The target is a DUF4279 domain-containing protein from Planctomycetia, possibly a single domain of it.

Target sequence: MESSYANTDFDLRSSKPFDVLNAELSDACCILHYAESKDGTWSASYEADRLNDSATNDILAFIGVLDRLTEVAKQQLIECTTRDFNVGVNCWDTWGYNIGLSASTVSAVANVGCSISFTLYPMREPDGTPKIDEDGG

Starting nanobody, numbered sequentially along the chain: QVQLVESGGGLVRTGGSLRLSCAASGSGVSLYLTKWYRQAPGLQREWIATIRRNRPPVYASSVEGRFTGSRENEETVYLYLNNLEPEDTAVYYCEVRVSGSKPYYWGQGTQVTVSS

Computed backbone of the complex, before any changes:
Amino acid sequence: MESSYANTDFDLRSSKPFDVLNAELSDACCILHYAESKDGTWSASYEADRLNDSATNDILAFIGVLDRLTEVAKQQLIECTTRDFNVGVNCWDTWGYNIGLSASTVSAVANVGCSISFTLYPMREPDGTPKIDEDGG
Amino acid sequence: QVQLVESGGGLVRTGGSLRLSCAASGSGVSLYLTKWYRQAPGLQREWIATIRRNRPPVYASSVEGRFTGSRENEETVYLYLNNLEPEDTAVYYCEVRVSGSKPYYWGQGTQVTVSS
């Protein structure tokens, strides 16, 4: 088994509801959830309507959707406290995996006021049969 | 054509457990995304869990730690309800999306009743 790109989620969090933004994103993308937490914050997650084989292609598809939002939806987006592209990686028992984003992709994300983060799914069980990281150097 | 059946609801005491099932049928059906909702009388429908092929399940804060979703196979998803409380009394629905398709499909719901 080799490490691989899983997918990219677009994650939003806000102190108030963002119904118009959610409706437009749900129409253009695959909505995973949109809900209020017990502490009164609102969160949502989406993925591209058609999954791509790379983080760059998924992120660029999403940026295209964000560019086409109505003005009300764009205002709700700006008001979110979290606007994050979360890149998922399946981490198997191999010595290394290189996943990169081009300078133009990073610039495009920054230009829409979003962040990038990574979630790494290790091969080991929680009870501790881990493959310990290779030399970091 | 996709048909969905929720099952596994019933009457259970506080602290009890149930396993709900969302099963799809139809030619070539493969569940990609399953969302669970619930609706108590007089309240709005509440999202509670999302289960999909390529990421761990996500849960609403109201049920996190008590409910667990899993994929059984390409056509069936389970939702395990543990440590049930009277506030969990509701009709539970699944909404699904099949692979390569945009339309969502809904089931008829299954009643969960939690007694004191």

Every structure and every judgment about binding here comes from computation, not from experimental measurement.

## Candidate 1: positions 33, 55 and 56

The binder edits are L to S at position 33, R to V at position 55 and P to T at position 56. The candidate scores far below the starting design. Originally, binder R55 in CDR2 hydrogen-bonds to target N7, N86 and Y121 and forms a salt bridge with target D9, while binder P56 rests against that same Y121. Valine cannot supply those polar bonds, a plausible cause, though the candidate has no reliable pose to inspect.

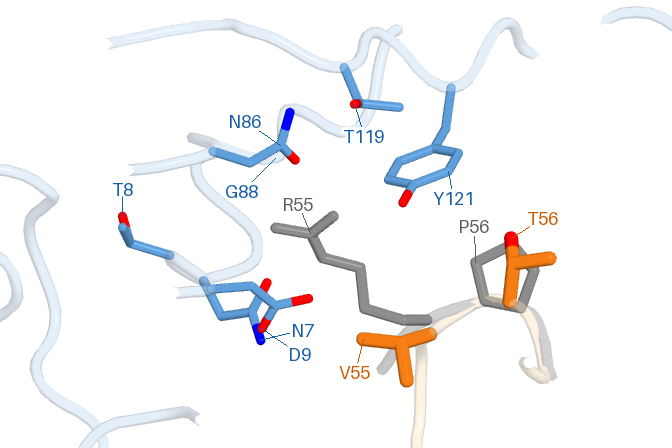
R to V at position 55 and P to T at position 56, overlaid on the earlier pose, with old side chains gray, new ones orange and target residues such as N7, D9, N86 and Y121 blue. These views use one predicted model apiece and draw its polar contacts as dashes; the description keeps to bonds found in a majority of the models.

## Candidate 2: position 53

R to K at position 53 is computed to be unfavorable. Neither side chain at this CDR2 site keeps steady contact with the target. A hydrogen bond from binder S61 to the backbone of target K38 disappears, but the contacts do not explain why.

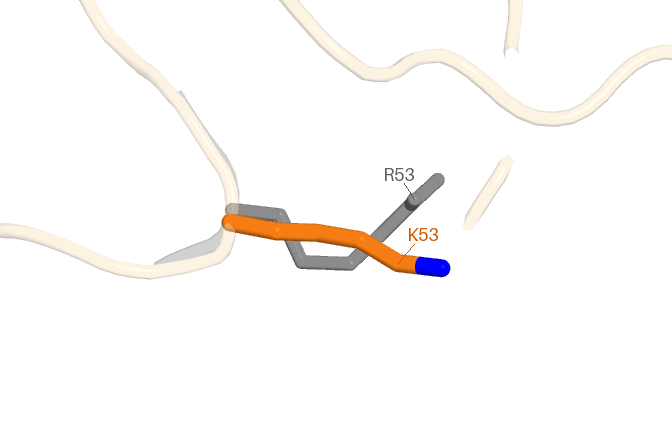
R to K at position 53, with no target residue near enough to draw.

## Candidate 3: positions 32, 33 and 52

This candidate combines Y to W at position 32, L to P at position 33 and R to K at position 52. The predicted effect is strongly negative. Binder Y32 in CDR1 hydrogen-bonds to target E47, whereas tryptophan only grazes target C30. Binder R52 in CDR2 bridges target D9 and E47, but lysine retains only D9. Proline gains packing against target C30 and L32, which may be too little to offset leaving that E47 without either partner.

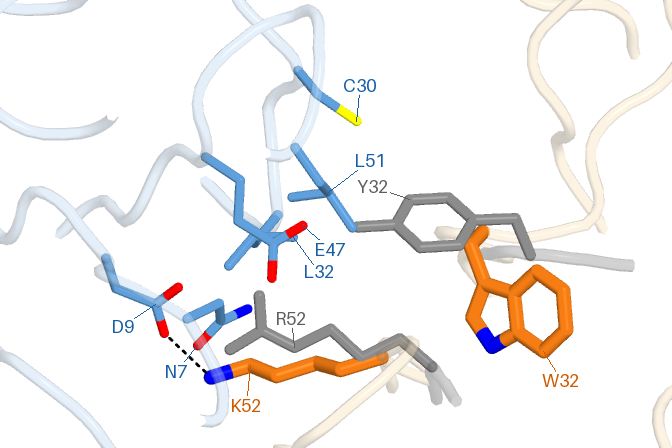
R to K at position 52 and Y to W at position 32, near target D9, C30, L32 and E47.

## Candidate 4: positions 52, 54 and 104

With R to H at position 52, N to R at position 54 and Y to S at position 104, the design scores far lower. No dependable pose emerges. Binder N54 and Y104 touch the target only lightly beforehand, so suspicion falls on position 52: histidine is shorter than arginine and usually neutral, a poor match for target D9 and E47.

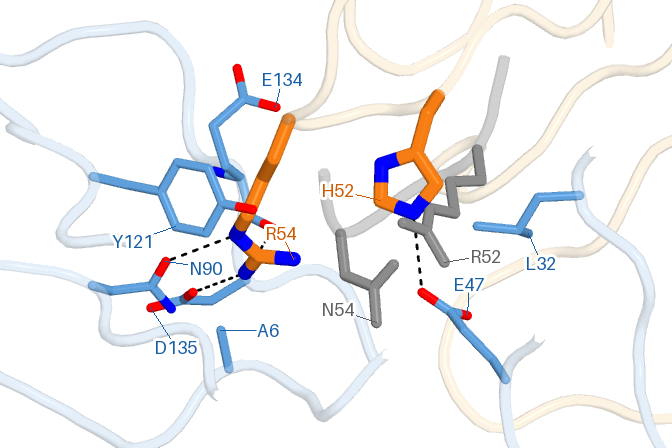
R to H at position 52 and N to R at position 54, with target A6, L32, E47 and Y121.

## Candidate 5: positions 33, 52 and 54

L to I at position 33, R to F at position 52 and N to Y at position 54 are together computed to be highly unfavorable. The binder's placement is again uncertain. Phenylalanine offers no charge to the target acids that binder R52 engages, although the other edits may contribute.

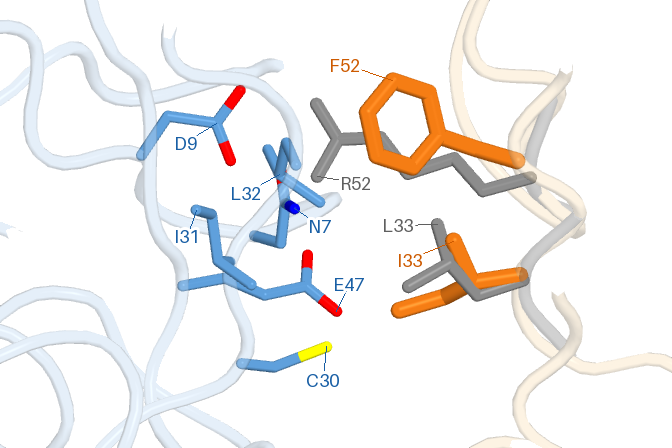
R to F at position 52 and L to I at position 33, overlaid on the earlier pose beside target D9, L32 and E47.

## Candidate 6: position 58

V to L at position 58 scores above the starting design. Valine at this CDR2 site merely brushes target H33, while the longer leucine reaches target L32, probably burying more hydrophobic surface. Elsewhere, binder N54 settles against target N7, and binder Y32 loses its packing with target E47 but keeps the hydrogen bond. This becomes the working design.

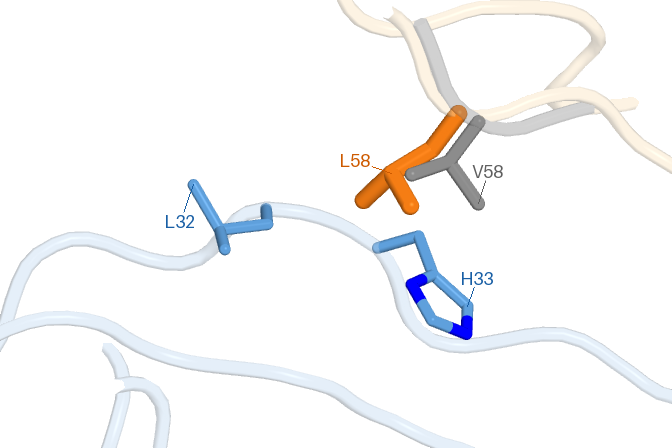
V to L at position 58, beside target L32 and H33.

## Candidate 7: positions 33, 53 and 104

Next come L to V at position 33, R to K at position 53 and Y to F at position 104. The predicted effect is positive. Binder L33 and Y104 only skim the target, but V33 nestles against target C30 and L32, and F104 in CDR3 against target I31. Binder K35 and R97 also join this patch, while binder N54 slips off target N7.

Slightly smaller side chains may let the surfaces fit more closely. Binder K53 still has no steady contact and was unfavorable alone, so it may be a passenger. All three edits are carried forward.

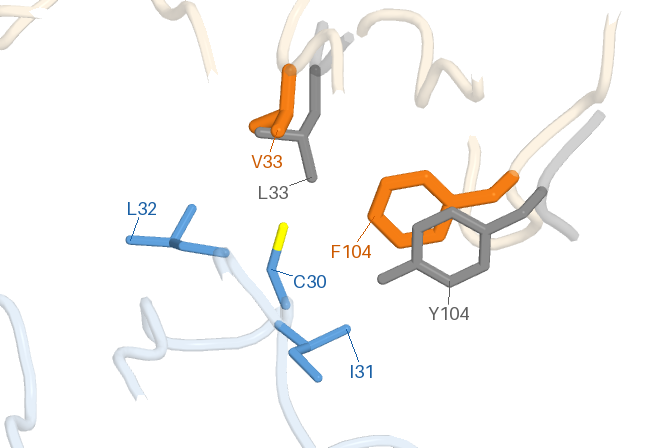
L to V at position 33 and Y to F at position 104, with target C30, I31 and L32.

## Candidate 8: positions 31, 58 and 101

The edits L to I at position 31, L to Y at position 58 and S to E at position 101 score far below the working design. Binder Y58 keeps leucine's contact with target L32, adds target H33 and S45, and hydrogen-bonds to target D9. Binder K35 loses target L32, and binder positions 31 and 101 stay clear of the interface. The contacts do not account for so large a drop.

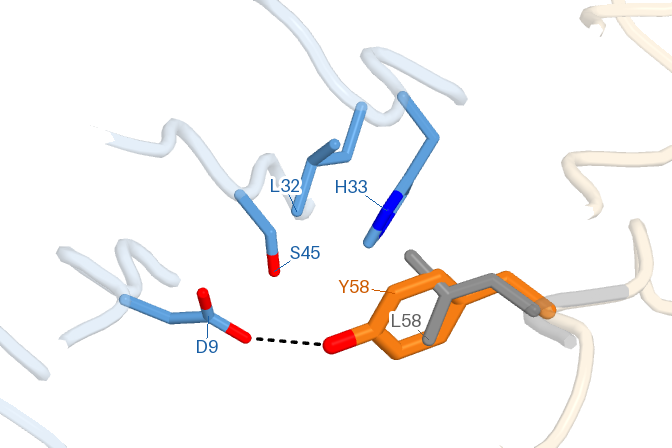
L to Y at position 58, among target D9, L32, H33 and S45.

## Candidate 9: positions 35, 52 and 56

For K to L at position 35, R to N at position 52 and P to Y at position 56, the predicted effect is strongly negative. Binder N52 hydrogen-bonds to target E47 but cannot replace arginine's salt bridges. Binder L35 loses lysine's firm contact with target L32, while binder Y56 meets target Y121 as proline does. Binder R55 also gives up some hydrogen bonding, so the cost may be shared.

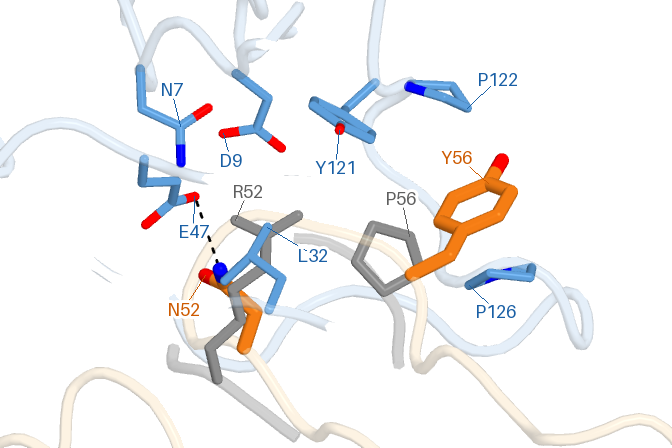
R to N at position 52 and P to Y at position 56, with target D9, L32, E47 and Y121.

## Candidate 10: positions 35, 58 and 97

This set pairs K to H at position 35 with L to M at position 58 and R to T at position 97. It scores far below the working design. Binder H35 trades target L32 for I31, and binder M58 extends to target H33 and S45. In CDR3, however, threonine loses the hold of binder R97 on target C30 and D49. The pose shifts and binder K102 also releases D49, suggesting that this acid helps anchor the loop.

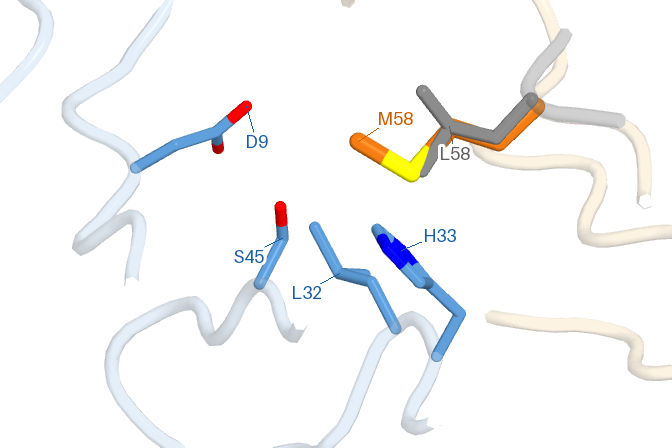
L to M at position 58, near target D9, L32, H33 and S45.

## Candidate 11: position 52

R to N at position 52, on its own, is computed to be highly unfavorable. The salt bridges to target D9 and E47 vanish, and asparagine makes only glancing contact with target L32 and E47. This isolates the importance of binder R52, whose long side chain can lie along a hydrophobic residue while its charged tip spans the acids.

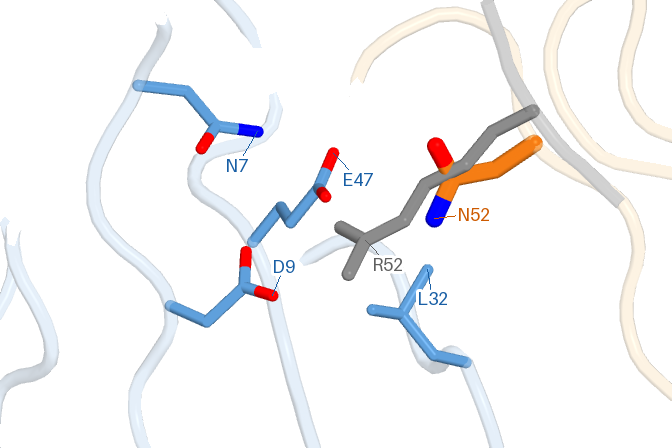
R to N at position 52, facing target D9, L32 and E47.

## Candidate 12: positions 33, 52 and 97

V to L at position 33, R to L at position 52 and R to S at position 97 have a large negative predicted effect. Binder L52 preserves packing with target L32 but no salt bridge, binder S97 lets go of target C30 and D49, and binder L33 loses target C30. The pose moves, and binder R55 picks up target E47, apparently a poor substitute for the missing arginines.

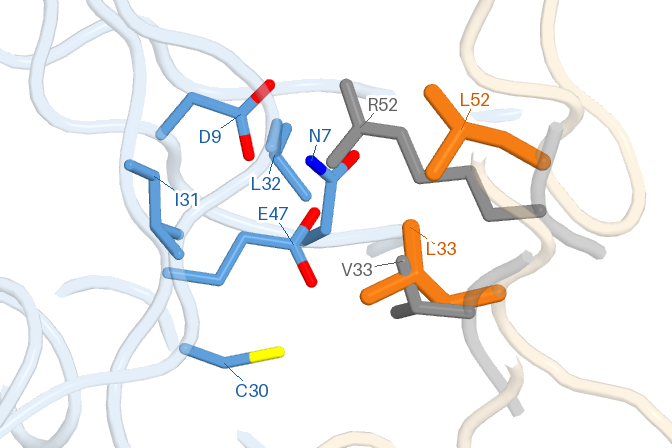
R to L at position 52 and V to L at position 33, with target D9, C30, L32 and E47.

## Candidate 13: positions 32, 33 and 54

With Y to S at position 32, V to T at position 33 and N to L at position 54, the candidate scores below the working design. Serine loses tyrosine's contacts with target E47 and L51, and the more polar threonine keeps target C30 but not L32. Binder position 54 remains marginal, so the CDR1 losses are the likelier cause.

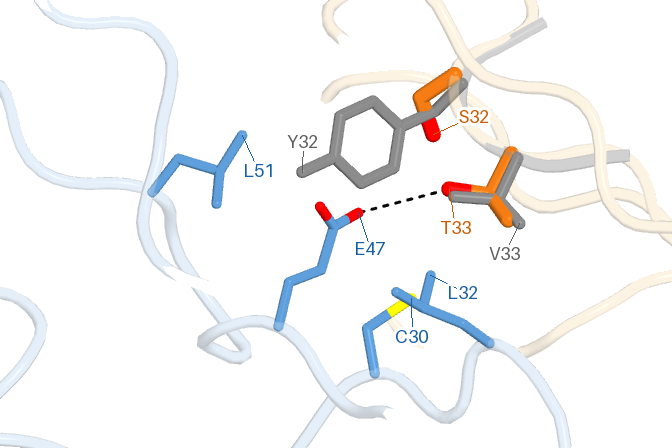
V to T at position 33 and Y to S at position 32, near target C30, L32, E47 and L51.

## Candidate 14: positions 32, 52 and 56

Y to Q at position 32, R to G at position 52 and P to V at position 56 are computed to be very unfavorable. Binder Q32 and G52 hold no steady contacts, though binder V56 still meets target Y121. Binder R55 gains target E47 and loses its hydrogen bonds to target N86 and the N7 side chain, perhaps drawn toward the abandoned acid.

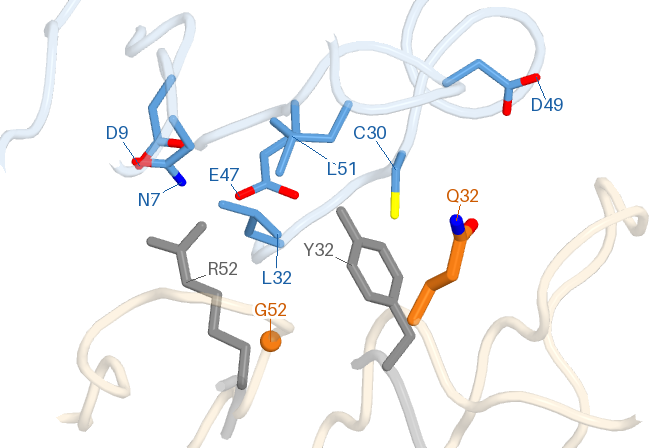
R to G at position 52 and Y to Q at position 32, with target D9, L32, E47 and L51.

## Candidate 15: position 97

R to K at position 97 scores about level with the working design. Lysine retains the packing against target C30 and the salt bridge to target D49, dropping only a backbone hydrogen bond. A long, positive side chain seems sufficient here. The working design keeps its arginine.

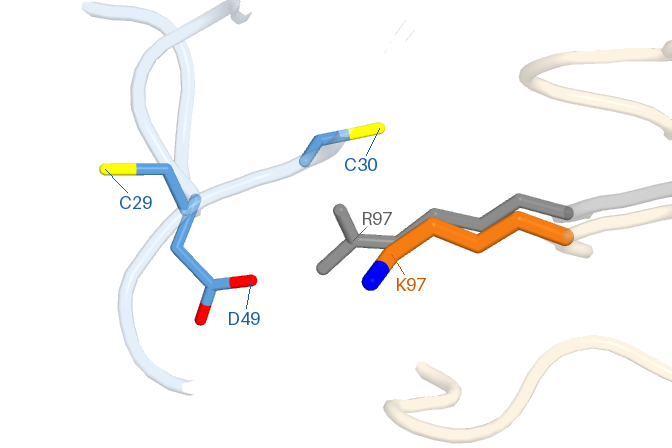
R to K at position 97, beside target C29, C30 and D49.

## Candidate 16: positions 32, 54 and 102

The edits are Y to R at position 32, N to L at position 54 and K to Y at position 102, and their predicted effect is positive. Binder R32 turns tyrosine's hydrogen bond with target E47 into a salt bridge, keeps target L51, adds target C30, and hydrogen-bonds to the backbone of target A48 and D49. Binder L54 now lies against target N7.

Binder Y102 surrenders lysine's bonds to target D49 and the D27 backbone. Arginine's fit to the acidic loop plausibly outweighs that loss, though no edit is isolated. All three enter the working design.

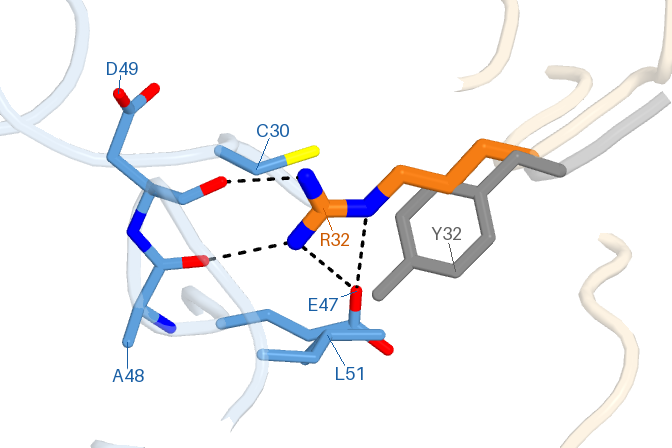
Y to R at position 32, among target C30, E47, A48, D49 and L51.

## Candidate 17: position 55

R to F at position 55 scores far below the working design. No trustworthy pose remains. Phenylalanine could pack against target Y121, but cannot reproduce arginine's bonds to target N7, D9, N86 and Y121. That polar network therefore appears central to predicted binding.

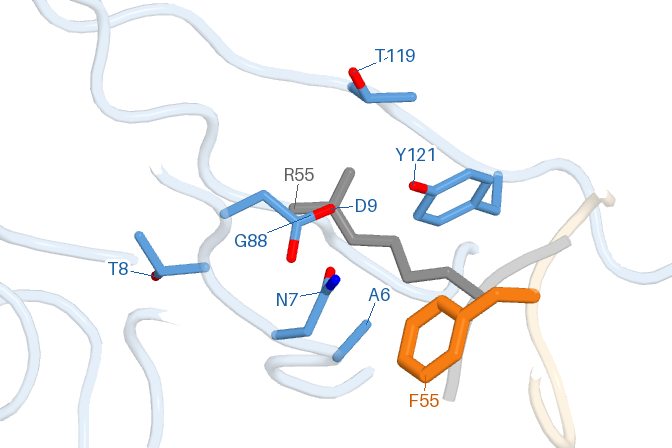
R to F at position 55, with target N7, D9, T119 and Y121.

## What the predictions favor

The best design is candidate 16, which scores far above the start and has a confidently predicted interface. It carries R32, V33, K53, L54, L58, Y102 and F104 as its changed residues.

Final sequence: QVQLVESGGGLVRTGGSLRLSCAASGSGVSLRVTKWYRQAPGLQREWIATIRKLRPPLYASSVEGRFTGSRENEETVYLYLNNLEPEDTAVYYCEVRVSGSYPFYWGQGTQVTVSS

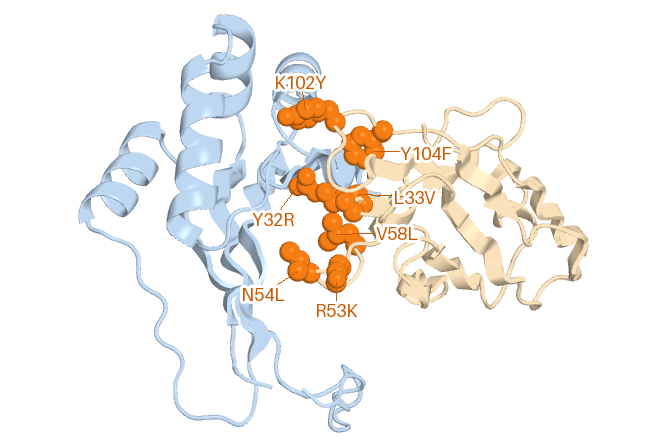
The final complex, with the target pale blue, the binder pale orange and side chains that differ from the start as orange spheres.

The predictions favor long, positive side chains facing the target's acids. Binder R52 spans target D9 and E47, and binder R55 ties target D9 to N7, N86 and Y121. Binder position 97 accepts arginine or lysine against target D49, and arginine at binder position 32 suits target E47 and the adjoining loop.

Target C30, I31 and L32 favor close hydrophobic packing, supplied by binder V33, L58 and F104 with help from K35 and T50. Binder P56 against target Y121, and framework W47 against target H33 and A35, complete the interface, though neither is tested alone.

Above all, avoid replacing binder R52 or R55, since every candidate that does so scores far lower. Short polar residues at binder positions 32 and 97, and tyrosine or methionine at 58, also appear only in lower-scoring combinations, so they warrant caution even where they add contacts.